User: A tryptophan juts from a helix of this target, a DUF4287 domain-containing protein from Corynebacterium.

The target sequence is MRFKEPTGKTLEEWLRELGDPSALTHREMAAWFVDKGVPAWWAQSLTVAVEQQIGRRVVGQTCAGTFSASASKTMPGEWEATFEAFTRFMTPDRLPMAGSEPSTSATEKWRYWRTQLIDGSKVVITCQEKPGGKVTFAVNHDGLEDNVSRETMKIHWRGVLGDFVDTR

The starting 69-residue minibinder is SRYERFRALIRALERLVDRVDDFDEFKERAAEIIREYSDDDDDDDDDEFDEVLNTAEFYYADRQELRQQ

Co-folded model of the target and the binder:
Amino acid sequence: MRFKEPTGKTLEEWLRELGDPSALTHREMAAWFVDKGVPAWWAQSLTVAVEQQIGRRVVGQTCAGTFSASASKTMPGEWEATFEAFTRFMTPDRLPMAGSEPSTSATEKWRYWRTQLIDGSKVVITCQEKPGGKVTFAVNHDGLEDNVSRETMKIHWRGVLGDFVDTR
Amino acid sequence: SRYERFRALIRALERLVDRVDDFDEFKERAAEIIREYSDDDDDDDDDEFDEVLNTAEFYYADRQELRQQ
């Protein structure tokens, strides 16, 4: 019951109350939910869900209209040493296509590995320290053309992260 | 509880909207916040991450339009 607790009704109950939303824009539909007492965050979430249900929005399609793929993996390891090993592991043959020379950067909590691929899409991989002597690698591959590309890239990056785990 | 933790995540994302006026920066900072929410769950569902980030992007776009009024 994805929406029941935060909004008081299920998606099916909201759809019955909403009727035929085909004439409402995204903004108008979200405002309708807010007028019914739905918090603004959940009004956006409900609106996206309704749009997907009625076929107006493809699952995985972002606000910008492009697609984004993600993947993550948590593994044992010391944070900085594991990230450095990852940067050496990430040879060009592990990319799905040609890309820019990867850059790395850091903040207090995050280590970053970034590249832009020749199709114009962008890959950001972060490494975060987790409790218990673990680290999490997370991929966000943004700017993909369609959902087939998004699904293909989710599989690709899961494979790359799995291969890295196997080297440890 | 899990719901209380999720509400804390949402509040953090809402505050981020008020501090950031660049959409690419917002997306990166939002992804970081969402990942911090996933603290001890080795079975993280990438679909759940995608859904939350997508909602955050729509929320950001809506709030930015209001600010320009």

How do they meet?

Model: Every structure and binding effect here is computed, not measured. That tryptophan, target W41, lies against the binder's first and third helices. The third also reaches target V48 and the strand carrying S70, while the second faces target W110, Y112 and R114.

User: What does F6Y + I10A + E32D do?

Model: It is predicted to weaken binding. In the first helix, Y6 adds a hydrogen bond to target W41, but A10 no longer reaches target W42. D32 keeps the glutamate's partners, so no culprit is obvious.

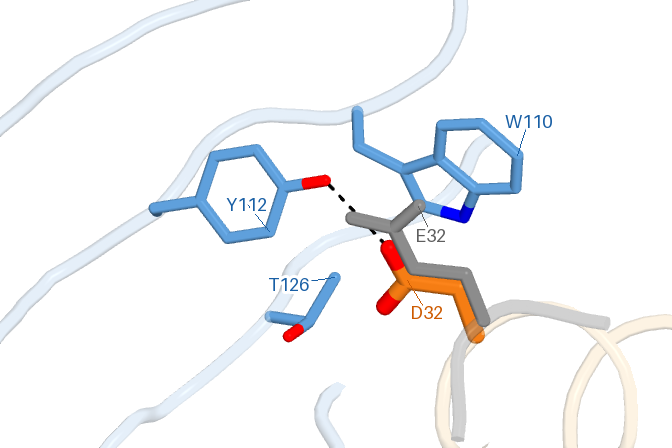
E32D beside target W110 and Y112, with the old side chain gray, the new one orange and target residues blue. Throughout, dashed lines are the polar contacts of just the one model drawn; only those that persist from model to model count as bonds in the text.

User: And R35W + F58S + E65D?

Model: Computed binding goes down sharply. F58, in the third helix, fills a pocket lined by target H26, Q44, V48, R57, T62 and C63, whereas serine reaches only Q44. Emptying that pocket probably outweighs W35's added contact with target S72. D65 still pairs with target R27.

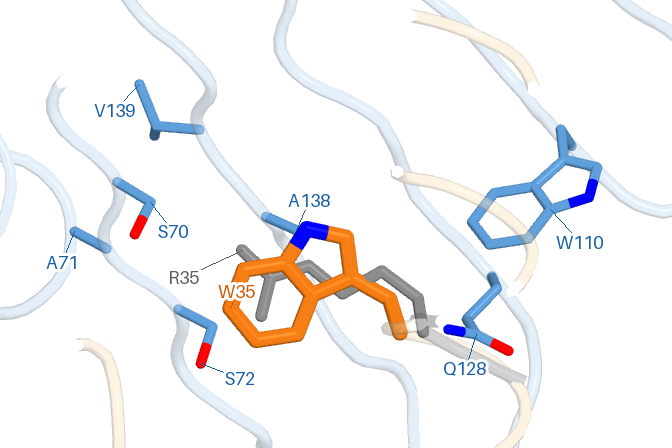
R35W near target S72 and A138.

User: How does D46S + D50W + T55N fare?

Model: It scores below the start. S46 lets go of the target strand from S70 to S72, and W50 gives up the aspartate's hydrogen bond to target S70 and salt bridges to R150 and K154. N55's new hydrogen bonds to target W41 and S45 apparently cannot compensate.

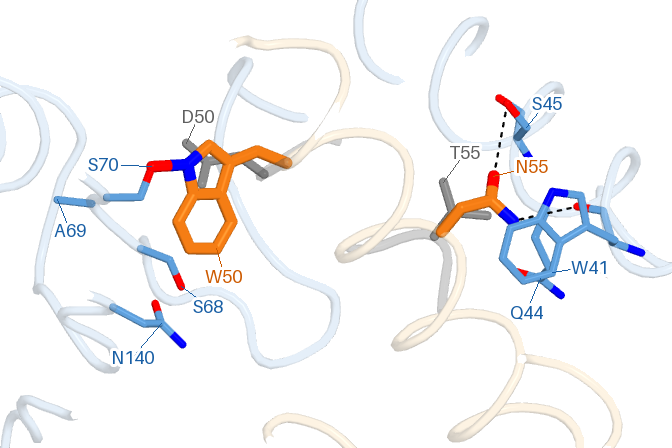
D50W + T55N with target W41, S45 and S70.

User: What about D40P + E51Q + T55I?

Model: This candidate outperforms the start in silico and becomes the best design so far. I55 keeps threonine's contacts with target W41 and S45 and adds Q44 and V48, plausibly because a larger nonpolar group suits that helix face. Q51 trades a salt bridge to target R2 for a hydrogen bond to Q52, and P40, in a loop, only grazes the target. The credit cannot be divided.

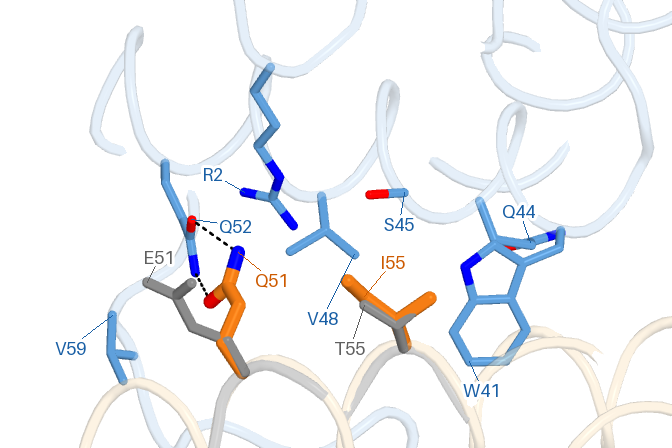
T55I + E51Q with target W41, V48 and Q52.

User: With those carried forward, what does R35K + D47H + E65K do?

Model: It is expected to hurt. H47 loses the aspartate's salt bridges to target R150 and K154, and K65 puts a positive charge beside target R27. K35 gains a hydrogen bond to target S72, but removing acids from a basic surface may matter more.

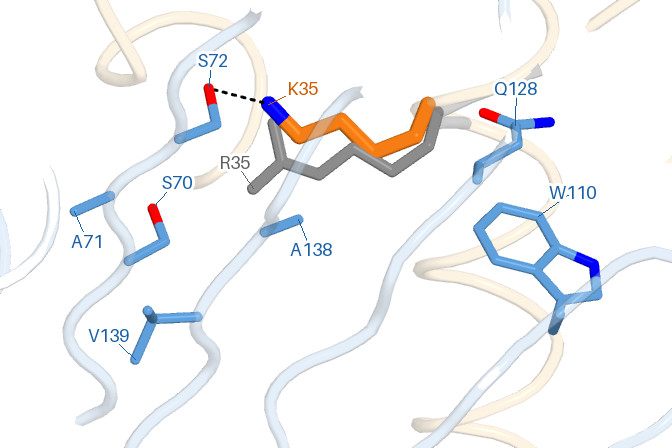
R35K near target S72 and A138.

User: And F23Q + R35Q + P40L?

Model: Computed binding holds about level, so the edits are not kept. Q23 loosens a contact with target C63, and L40 has no lasting partner. Q35 stays against target A138, adding W110 and a hydrogen bond to T126, which suggests this position can do without a charge.

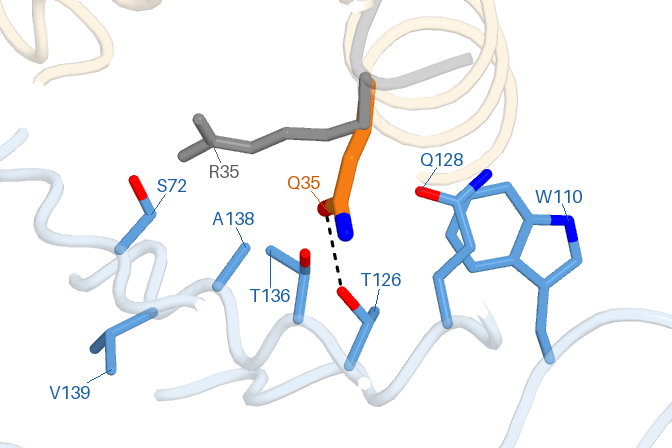
R35Q among target W110, T126 and A138.

User: What happens with F6I + E36Y + I55V?

Model: It scores alongside the best design so far, without replacing it. Valine, branched and nonpolar like isoleucine, touches the same target residues, and I6 still meets target W42. Y36 forfeits a salt bridge to target K109 at no evident net cost.

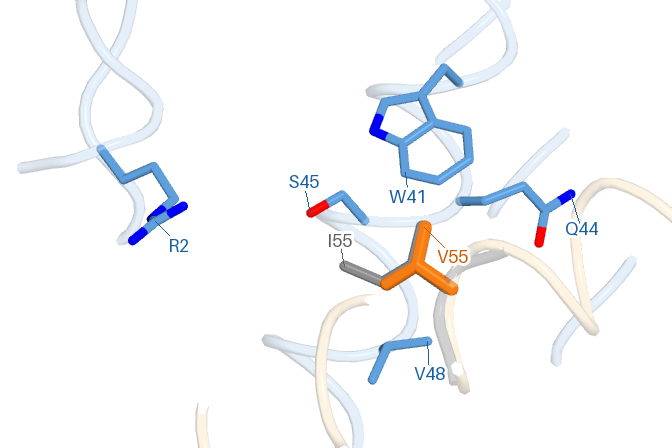
I55V against target W41, Q44, S45 and V48.

User: How about I10A + K27S + F58S?

Model: It is predicted to weaken binding greatly. S58 merely skims the pocket the ring filled, the likeliest cause. However, S27 also drops a salt bridge to target D142, and A10 loses target W42.

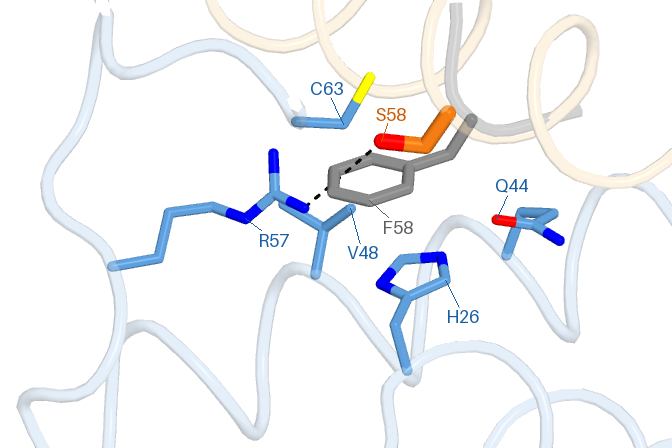
F58S facing target H26, V48, R57 and C63.

User: And F6Y + I10A + E28S?

Model: No real change is predicted, and nothing is carried forward. Y6 touches target M1 and W42, A10 retains W41, and S28 gives up its salt bridge to target R114. The first two edits also appeared in the losing E32D candidate, casting some suspicion on D32, though the backgrounds differ.

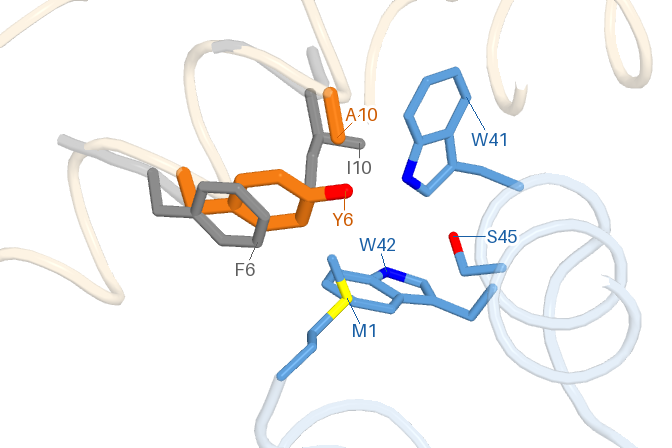
F6Y + I10A near target M1, W41 and W42.

User: What comes of F49E + F58S + E65I?

Model: It underperforms badly in silico. E49 leaves target S70, I65 cannot form a salt bridge with target R27, and S58 again leaves the pocket mostly vacant. The recurrence of large losses with F58S implicates it, although it never appears alone.

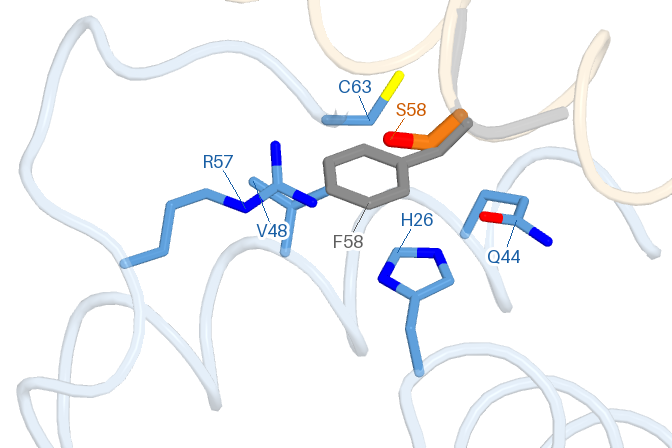
F58S with target H26, Q44, V48, R57 and C63.

User: What about D47S + N54H + I55S?

Model: Computed binding goes down steeply. S47 abandons target V59, R150 and K154, while H54 replaces a hydrogen bond to the backbone of target Q61 with a touch on T62. S55 hydrogen-bonds to target S45 but loses Q44 and V48. Both charge pairing and nonpolar coverage shrink, and either could be responsible.

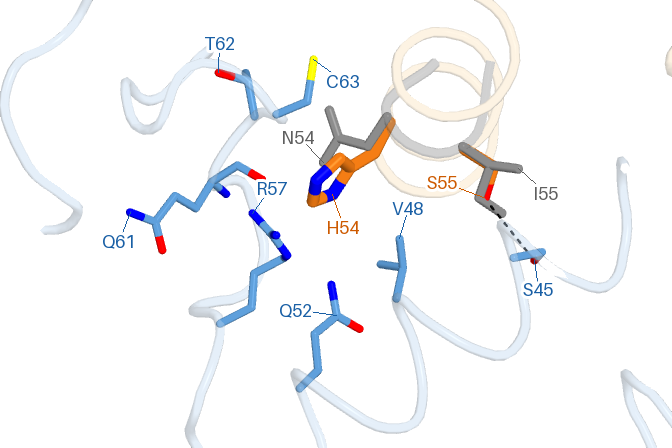
N54H + I55S near target S45, V48, Q61 and T62.

User: And Y3P + I10V + E65K?

Model: It performs about equally in silico and is not adopted. P3 releases target E5, V10 keeps only target W41, and K65 again faces target R27. Since that charge reversal is tolerated here, D47H looks the likelier problem in the candidate that combined them.

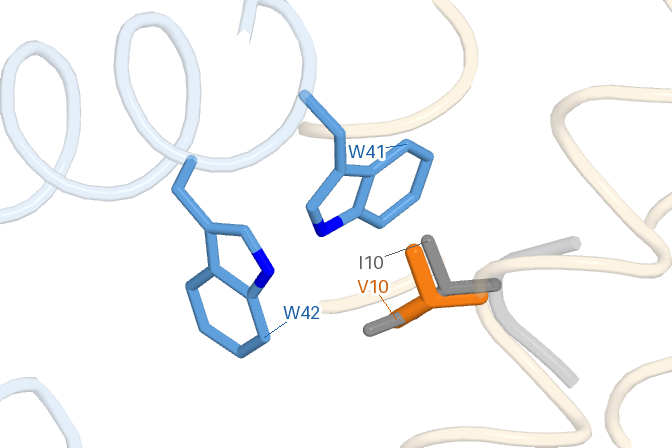
I10V beside target W41 and W42.

User: How does I10A + D45V + D50N do?

Model: It is predicted to strengthen binding and is now the best design so far. N50 keeps the hydrogen bond to target S70, exchanges the R150 salt bridge for a hydrogen bond, and nestles against G60. A small neutral amide may suit this spot better than an acid. V45 only brushes target S72 and A10 retains W41, but no edit is isolated.

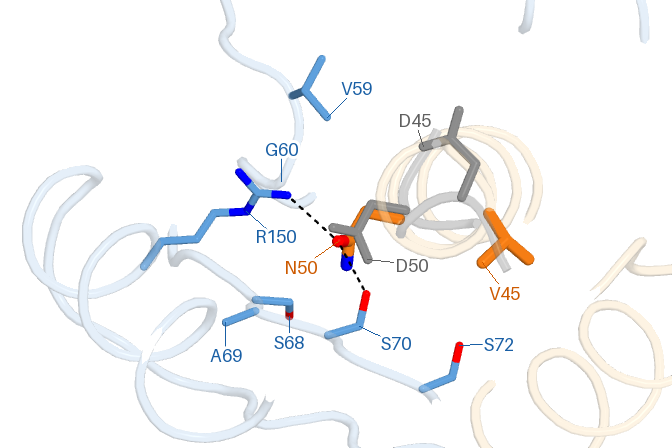
D50N + D45V near target G60, S70, S72 and R150.

User: From that design, what does E32D + N50E + V52T do?

Model: It scores below its parent. E50 forms salt bridges with target R150 and K154 but leaves G60, so added charge pairing is no guarantee. D32 still hydrogen-bonds to target Y112, and T52 remains marginal. The contacts do not clearly explain the loss.

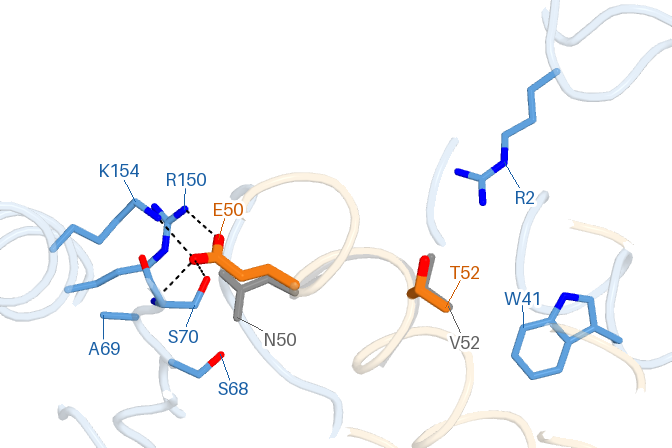
N50E + V52T with target W41, S70, R150 and K154.

User: And N50H + I55S + R63W?

Model: It is expected to hurt considerably. S55 again loses target Q44 and V48, supporting a need for nonpolar bulk there. H50 spreads onto target S68 and A69 but loses the R150 hydrogen bond, while W63 finds no stable partner.

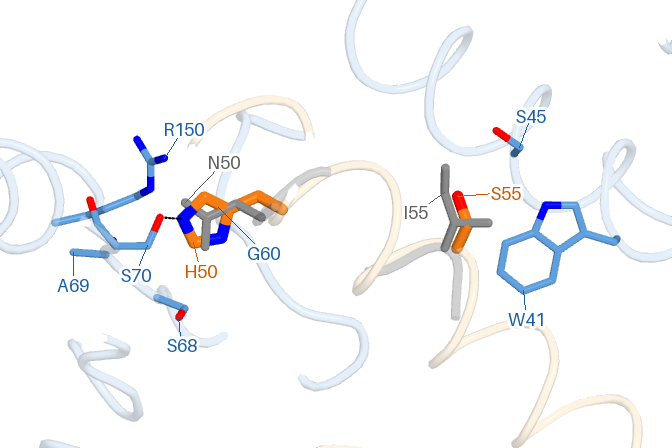
N50H + I55S near target W41, S45, S70 and R150.

User: What about Y3A + E28D + F58L?

Model: Computed binding is essentially unchanged, so the best design so far stands. L58 keeps target H26 and C63 while losing V48 and R57, suggesting that a sizable nonpolar side chain can substitute for the ring. D28 preserves the salt bridge to target R114, and A3 lets go of target E5 and P6.

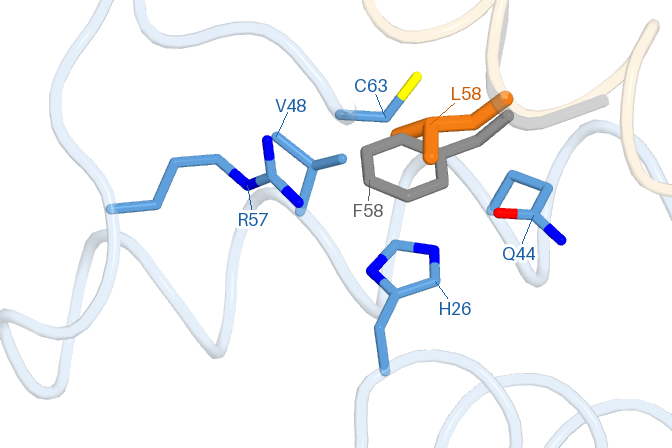
F58L beside target H26, V48, R57 and C63.

User: How does A10F + F58E + Y59S compare?

Model: It underperforms in silico. E58 pairs with target R57 but sits near target E51, a like charge, and loses V48. S59 keeps target W41 while shedding A40 and Q44. F10 regains target W42, seemingly too little to offset replacing the third helix's rings.

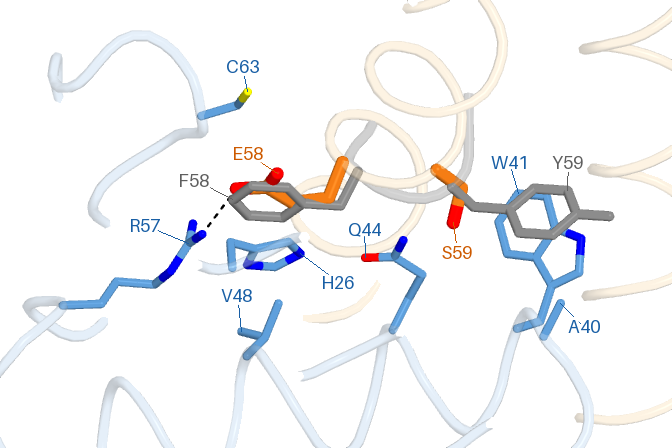
F58E + Y59S among target H26, W41, Q44 and R57.

User: And E14F + P40Q + E57F?

Model: It scores far below the best design so far. F14 touches target W41 as the glutamate did, and positions 40 and 57 hardly engage the target before or after. Binder D46 does lose its hydrogen bonds to target S72, but the edited residues' own contacts do not explain the drop.

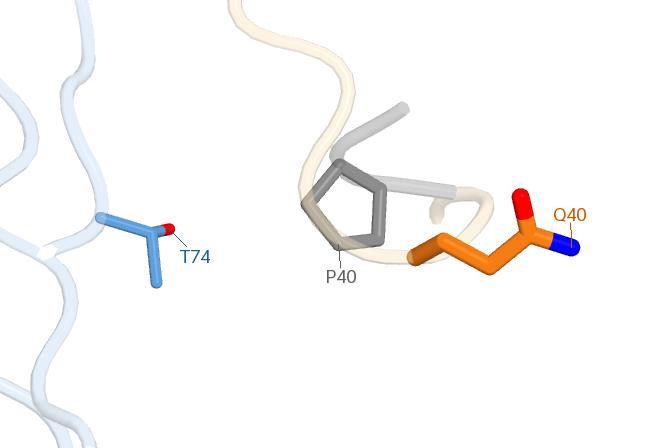
P40Q near target T74.

User: What does R29V + N50Y + Q51N do?

Model: A large fall in computed binding follows. V29 loses a hydrogen bond to target Y112, while N51 keeps the one to target Q52. Y50 bonds to the target backbone from S68 to S70 but loses R150, and binder D46 slips from that strand, perhaps displaced by the bulky ring.

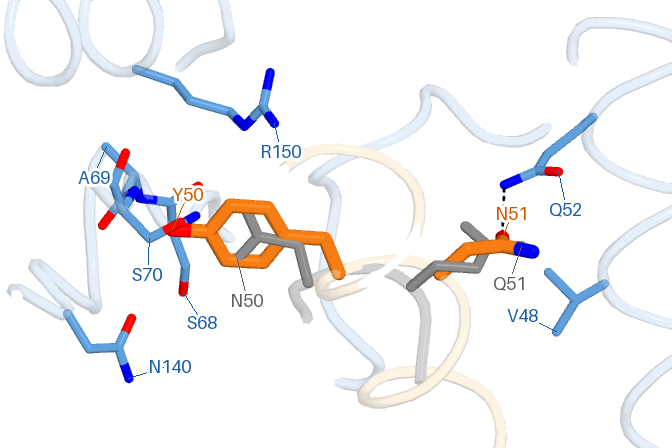
N50Y + Q51N with target Q52, S68, S70 and R150.

User: Which design is best overall?

Model: The one carrying I10A + D40P + D45V + D50N + E51Q + T55I. It scores far above the start, with a confidently predicted interface.

Its sequence is SRYERFRALARALERLVDRVDDFDEFKERAAEIIREYSDPDDDDVDDEFNQVLNIAEFYYADRQELRQQ

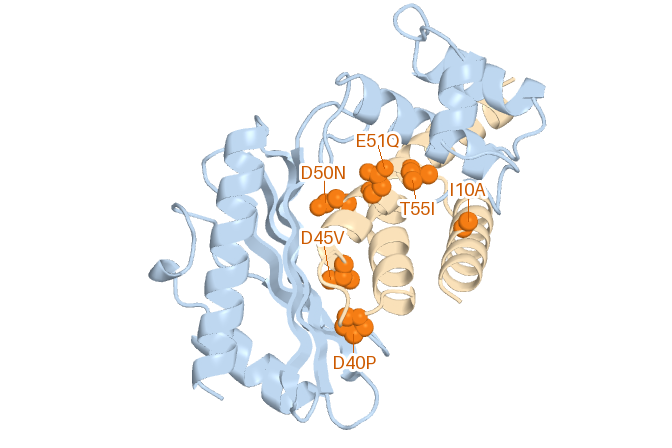
The final complex, with the target pale blue, the binder pale orange and side chains that differ from the start as orange spheres.

User: What does this target want from a binder?

Model: The predictions favor an interface carried by the third helix, though every candidate changes several residues, so each position's role is inferred. Binder position 58 suits phenylalanine or leucine against target H26 and C63. Position 55 suits isoleucine or valine between target W41 and V48, with Y59 also covering W41.

On the polar side, they favor a compact asparagine at 50 for target S70 and R150, D46 along the S70 strand, and D47 facing target R150 and K154. Binder E32 is worth keeping against target W110 and Y112. Positions 3, 6, 10, 28 and 65 appear more forgiving.

The edits to avoid are serine at 55 or 58, glutamate at 58, aromatic rings or glutamate at 50, and removal of the acid at 47.